User: How does this starting nanobody sit on its target, a WG repeat-containing protein from Flavobacterium alkalisoli?

Target: MRNIFITTLVILSSAVGAQEKSNNKPENWIKVEKDGFTGYIDEFGQEIVPAIYDDITDFGIYCPDTAVVEKDGFIGLISLIDGNQVCKPQYESMNTSDKNPNGWIMVEKDGFYGFIDCNGQEVVKPIYSNIEIATENGTEQ

Starting nanobody: EVQLVESGGGLVQTGDSLRLSCAASGSISDIRAMAWFRQAPGKQRELVARVYRARPTTYADFAKVRFTISRDTAKQTVYLQMSSLRPEDTAVYYCAVDTLVQRYWGQGTQVTVSS

Computed backbone of the complex, before any changes:
Amino acid sequence: MRNIFITTLVILSSAVGAQEKSNNKPENWIKVEKDGFTGYIDEFGQEIVPAIYDDITDFGIYCPDTAVVEKDGFIGLISLIDGNQVCKPQYESMNTSDKNPNGWIMVEKDGFYGFIDCNGQEVVKPIYSNIEIATENGTEQ
Amino acid sequence: EVQLVESGGGLVQTGDSLRLSCAASGSISDIRAMAWFRQAPGKQRELVARVYRARPTTYADFAKVRFTISRDTAKQTVYLQMSSLRPEDTAVYYCAVDTLVQRYWGQGTQVTVSS
Repeated sequence: MRNIFITTLVILSSAVGAQEKSNNKPENWIKVEKDGFTGYIDEFGQEIVPAIYDDITDFGIYCPDTAVVEKDGFIGLISLIDGNQVCKPQYESMNTSDKNPNGWIMVEKDGFYGFIDCNGQEVVKPIYSNIEIATENGTEQ
Repeated sequence: EVQLVESGGGLVQTGDSLRLSCAASGSISDIRAMAWFRQAPGKQRELVARVYRARPTTYADFAKVRFTISRDTAKQTVYLQMSSLRPEDTAVYYCAVDTLVQRYWGQGTQVTVSS
């Protein structure tokens, strides 16, 4: 592991925008399935994330306050704060490698590659047929 | 650590058929897609075919007629059936496996098609 893994506890604490869900922390959400689709309810039974996703990652593992979702074979991001899509399901693949610059997620759309940040913003538009990331210890794709 | 292991490459003649396979050495949770790429000498790596769990299979134009991708989900294995091979199919063939957030690559298997 390179020094790309950054402890974000201080930064994320200042960005506590989970005001609507301050009493319903993500660890208190209950994963549910309906007809093979995944969603979440809160501890009071209220729907937070509708059961429309084929898959949802755990929150906070790859990006603070988000989870990666799949719907109809496309990949997007949802927010821990309100369960809403930060990035609609539109990408054919995502790669969260620690070799990516700035903690960006490599995305593929229509066979082209780019990067999004953890807020779902396309910081590098997916217009490149290939992206090569050079590292200090060698070249990897 | 999970490794993808390709097999089935080799030296064949124009017009021959060849079946590549690629299996994961350990468990990969929630495989979304499995794919074959190839890289000929001096060229960039290009998609050959990709099979998804939730989308239609994708083929490169050069592969649509002559190649068939398939998978065995229980064995975490992807196959590429290649027929009517031509010298321009000579390349290192790589398998790839995608989860929601990560792509795994194999080491590659050489396919050489002689005249």

Advisor: It meets an acidic surface, largely strands, with arginines. Numbering runs sequentially along each chain, not by an antibody scheme. Binder R32 forms a salt bridge with target E70, binder R53 with target D55 and E70, and binder R50 and R103 with target E108. Binder R55 rests on target G73 and F74, while L100 and V101 in the CDR3 loop cover target V68. Every structure and binding verdict here is a prediction from a modelled interface, not a measurement.

User: Take R32F, T57D and Q102N. In CDR1, R32 also lies against target I75 and hydrogen-bonds to the backbone of target G73 and E92. Binder T57 has no steady contact, and Q102 grazes target M94 and N95. Is this design expected to bind worse than the start?

Advisor: No, it is predicted to bind better, and becomes the current lead with all three mutations. F32 lies against target E70, G73 and I75, N102 hydrogen-bonds to target T96, and binder D57 still has no steady partner. Ring packing and the new bond may outweigh the arginine's lost polar contacts, but no mutation can be credited alone.

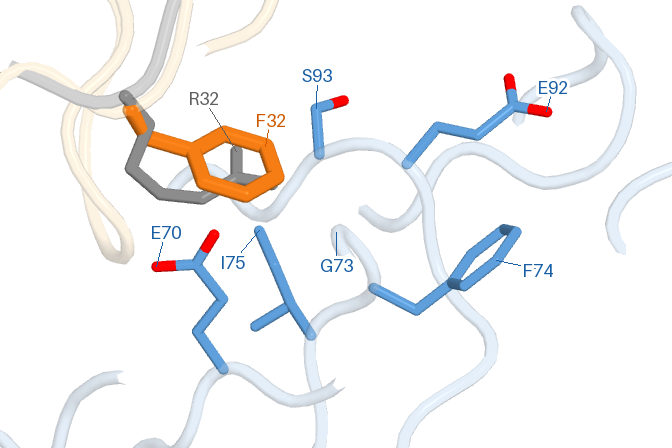
R32F beside target E70, G73 and I75, with the old side chain gray, the new one orange and target residues blue. Dashes in these pictures mark polar contacts in a single prediction; the description keeps to bonds found in a majority of the models.

User: Binder R53 pairs with target D55 and E70, A54 skims target E70, D72 and G73, and L100 nestles among target D55, V68, E70 and I75. Does a design with R53Y, A54V and L100M match, exceed or fall short of the current lead?

Advisor: It falls far short in predicted binding, with no reliable placement on the target. Tyrosine cannot replace the arginine's charge between two acids, which is one plausible cause.

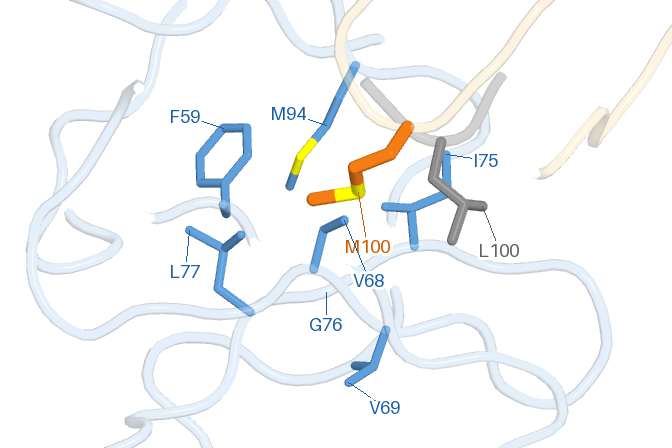
L100M laid onto the earlier pose, near target V68 and I75.

User: Would R55P, D98F and R103K be expected to raise or lower binding? Binder R55 rests on target G73 and F74, D98 brushes target S93, and R103 pairs with target E108 and hydrogen-bonds to target Y113.

Advisor: Lower it sharply, by prediction, and no dependable complex emerges. Proline may distort CDR2 while removing its packing, and lysine keeps the charge but lacks arginine's spread of hydrogen-bond donors.

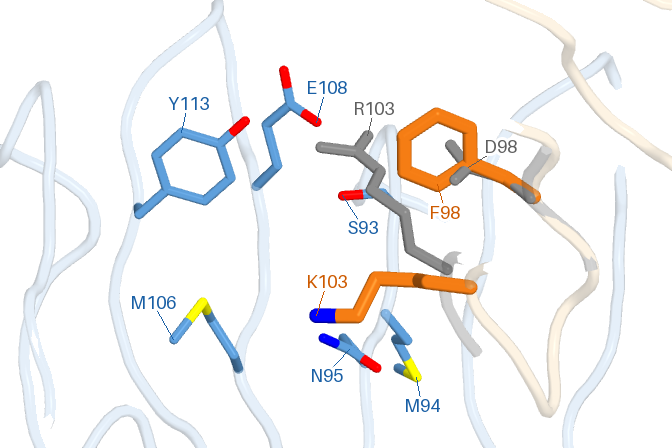
R103K and D98F on the earlier pose, with target S93, E108 and Y113.

User: Binder A54 makes only glancing contact, N102 bonds to target T96, and R103 holds target E108 and Y113. Briefly: A54G, N102F and R103P, and binding?

Advisor: Severely impaired, the prediction says, and the nanobody's position is uncertain. Proline cannot form the salt bridge, nor phenylalanine the side-chain hydrogen bond, so CDR3 may lose neighboring anchors together.

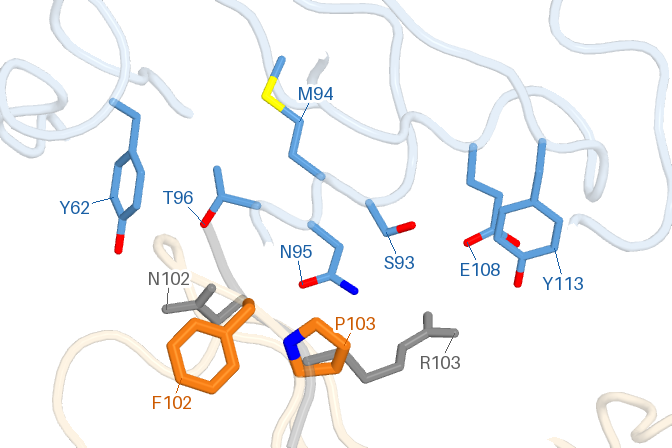
N102F and R103P on the earlier pose, with target T96, E108 and Y113.

User: Binder F32 and L100 both lean on target E70 and I75, and N102 bonds to target T96. Tighter or looser after F32W, L100F and N102S?

Advisor: Much looser than the current lead, as modelled, with no settled arrangement. Two larger side chains may crowd the same patch, and serine may be too short to keep asparagine's bond.

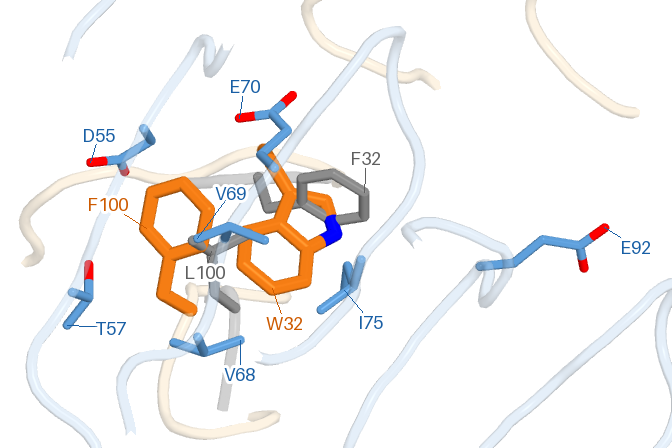
L100F and F32W on the earlier pose, with target V68, E70 and I75.

User: Y52 in CDR2 only grazes target E92. Is the Y52F design predicted to bind worse than the current lead?

Advisor: No, it is expected to bind better, and becomes the current lead. F52 still only grazes target E92, but binder R50 gains a salt bridge to that glutamate. Removing the hydroxyl may let the pair meet, which would make the benefit indirect.

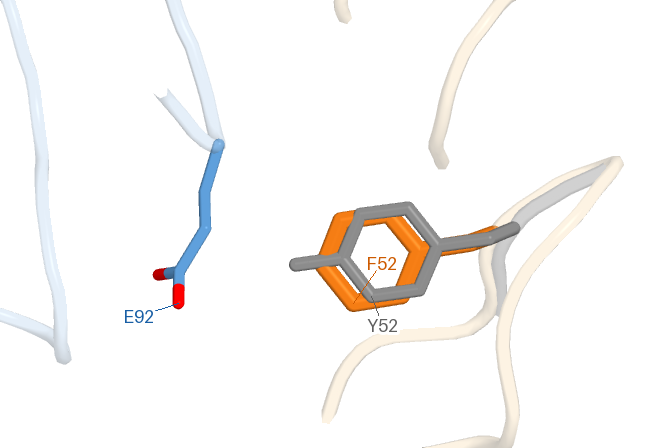
Y52F beside target E92.

User: Binder A54 hardly touches the target. V101 covers target F59 and V68 and bonds through its backbone to target T96, while N102 bonds to target M94 and T96. Does a design with A54Q, V101P and N102V match, exceed or fall short of the current lead?

Advisor: It is predicted to fall far short, without a trustworthy fit. Proline has no backbone NH, so it may disrupt the pairing with target T96, and valine lacks asparagine's polar side chain.

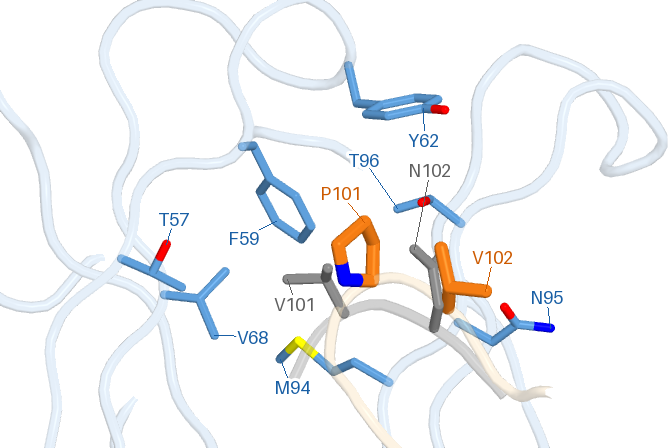
V101P and N102V on the earlier pose, with target V68, M94 and T96.

User: Would V101K alone, replacing the valine over target F59 and V68, be predicted to raise or lower binding?

Advisor: Lower it, the prediction suggests, so the current lead stays. K101 keeps the backbone bonds to target T96, touches target F59 and hydrogen-bonds to the backbone of target D58. However, packing on target V68 is gone, as is the bridge from binder R50 to target E92. A compact, branched side chain seems to suit this spot better than a long, charged one, even on an acidic target.

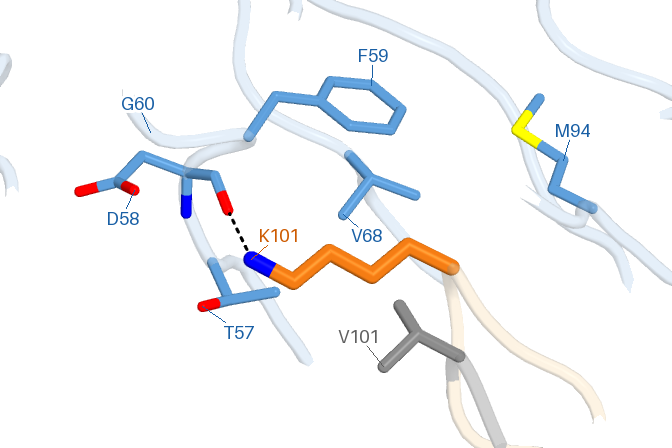
V101K near target D58, F59 and V68.

User: In CDR2, F52 skims target E92, R53 pairs with target D55 and E70, and R55 lies on target G73 and F74. Briefly: F52I, R53Y and R55N, and binding?

Advisor: Greatly impaired in the prediction, with no clear docking position. Taking two positive charges from a loop facing acidic residues is a likely reason.

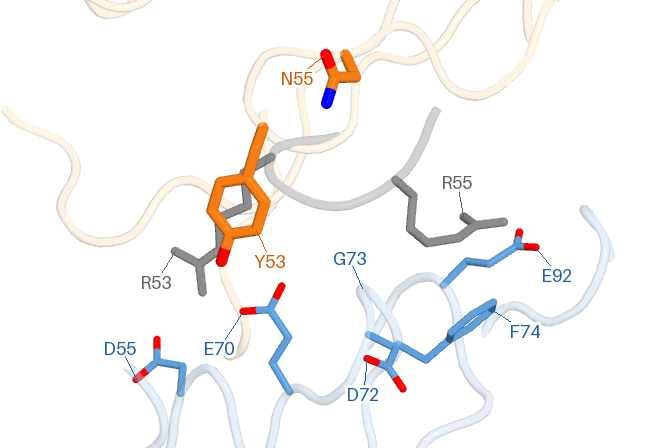
R53Y and R55N on the earlier pose, with target D55, E70 and F74.

User: Binder F32 and L100 share target E70 and I75, L100 also reaches target D55, T57 and V68, and N102 bonds to target M94 and T96. Tighter or looser after F32L, L100I and N102L?

Advisor: Far looser, as computed, and the new contacts cannot be assigned. All three replacements are hydrophobic, so greasiness alone appears insufficient. The flat ring at 32 or leucine's particular branching at 100 may matter.

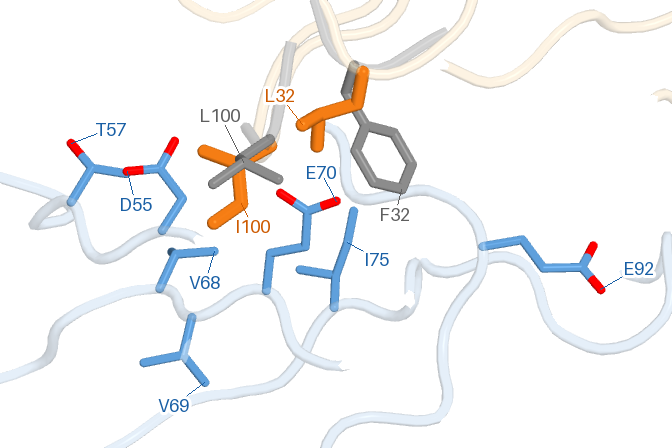
L100I and F32L on the earlier pose, with target V68, E70 and I75.

User: Binder R53 bridges target D55 and E70, while L100 and V101 both cover target V68. Is a design with R53Y, L100F and V101S expected to bind worse than the current lead?

Advisor: Yes, far worse by prediction, and no convincing complex forms. Lost salt bridges, a bulky ring at 100 and reduced packing at 101 could each contribute.

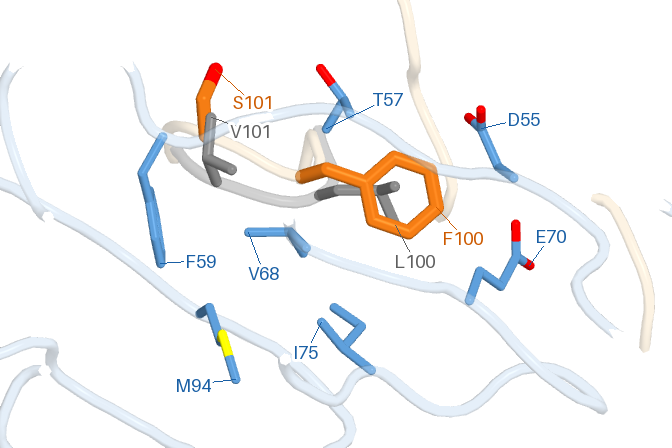
L100F and V101S on the earlier pose, with target F59, V68 and I75.

User: Binder F52 brushes target E92, R55 rests on target G73 and F74, and R103 engages target N95, E108 and Y113. Does a design with F52L, R55K and R103V match, exceed or fall short of the current lead?

Advisor: Its expected binding falls far short, and its placement is unresolved. Valine cannot pair with target E108, and lysine may not pack as arginine's flat end does.

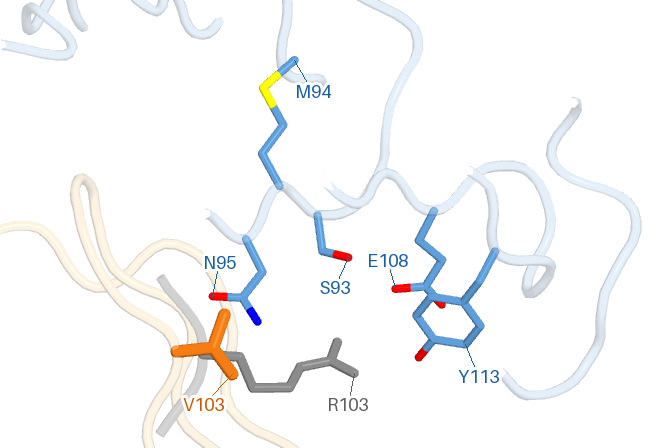
R103V on the earlier pose, with target N95, E108 and Y113.

User: Would A54H, V101T and N102M be expected to raise or lower binding? Binder A54 skims target E70, D72 and G73, V101 covers target F59 and V68, and N102 bonds to target M94 and T96.

Advisor: Raise it, according to the prediction, and this design becomes the current lead. H54 presses against target D54 and E70 and hydrogen-bonds to the latter. T101, shaped much like valine, keeps target V68 and the backbone bonds to target T96, though not target F59. M102 merely brushes target M94 through S97, so asparagine's bonds appear dispensable here. The histidine's new contacts could explain the gain, but its effect is not isolated.

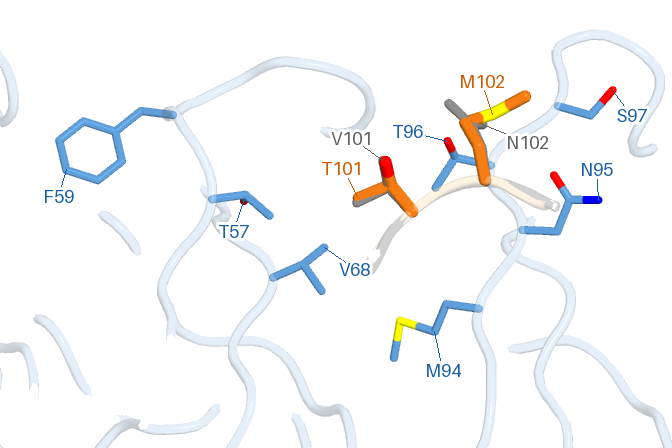
V101T and N102M near target V68, M94 and T96.

User: Binder R55 lies against target G73 and F74, without a salt bridge. Briefly: R55G and binding?

Advisor: Heavily impaired, as modelled, with no credible bound position. This single mutation points to position 55 itself. Glycine removes both packing and positive charge and may loosen CDR2, and those effects cannot be separated.

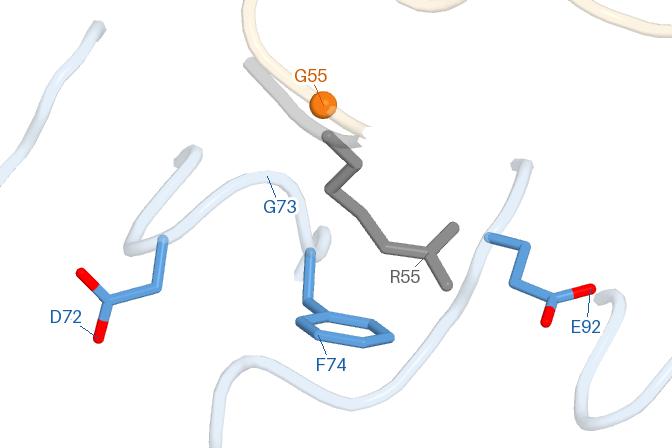
R55G on the earlier pose, with target G73 and F74.

User: Binder R50 pairs with target E92 and E108, R55 covers target G73 and F74, and T101 meets target V68 and T96. Tighter or looser after R50L, R55Y and T101I?

Advisor: Much looser is the prediction, with no well-defined complex, so the current lead stands. Leucine cannot keep either salt bridge, and replacing R55 may add to the cost.

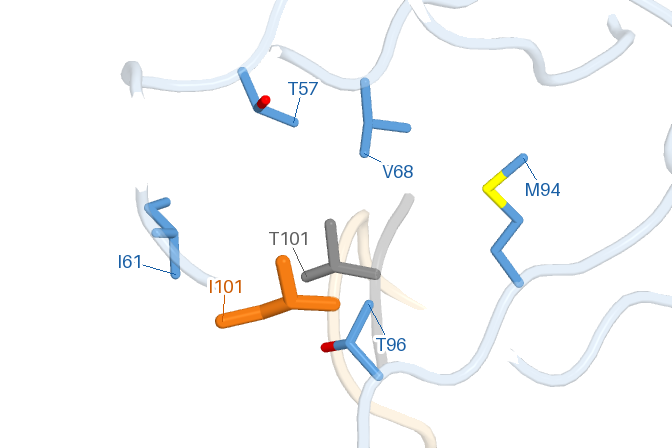
T101I on the earlier pose, with target V68, M94 and T96.

User: Which design is best overall?

Advisor: The one carrying R32F, Y52F, A54H, T57D, V101T and Q102M. It is predicted to bind far better than the start, with a confidently modelled interface.

Final nanobody: EVQLVESGGGLVQTGDSLRLSCAASGSISDIFAMAWFRQAPGKQRELVARVFRHRPDTYADFAKVRFTISRDTAKQTVYLQMSSLRPEDTAVYYCAVDTLTMRYWGQGTQVTVSS

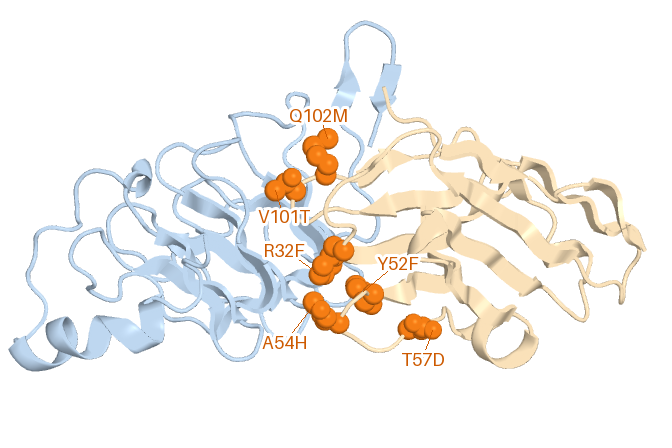
The final complex, with the target pale blue, the binder pale orange and side chains that differ from the start as orange spheres.

User: What does this target want from a binder?

Advisor: The predictions favor arginines facing its acids: binder R50 with target E92 and E108, R53 with target D55 and E70, and R103 with target E108 and Y113. They also favor binder R55 over target G73 and F74, the only one of these arginines tested alone.

Around target E70, they favor an aromatic F32, an aliphatic L100 and a hydrogen-bonding H54 on the binder, though that evidence comes from combined mutations. Binder position 101 suits a small, branched valine or threonine that covers target V68 while its backbone pairs with target T96. Position 52 does better with phenylalanine than tyrosine, and 102 accommodates asparagine or methionine.

The predictions argue directly against glycine at binder 55 and lysine at 101. Less directly, they argue against replacing the other three arginines, putting proline into the contact loops, or reshaping the side chains of F32 and L100.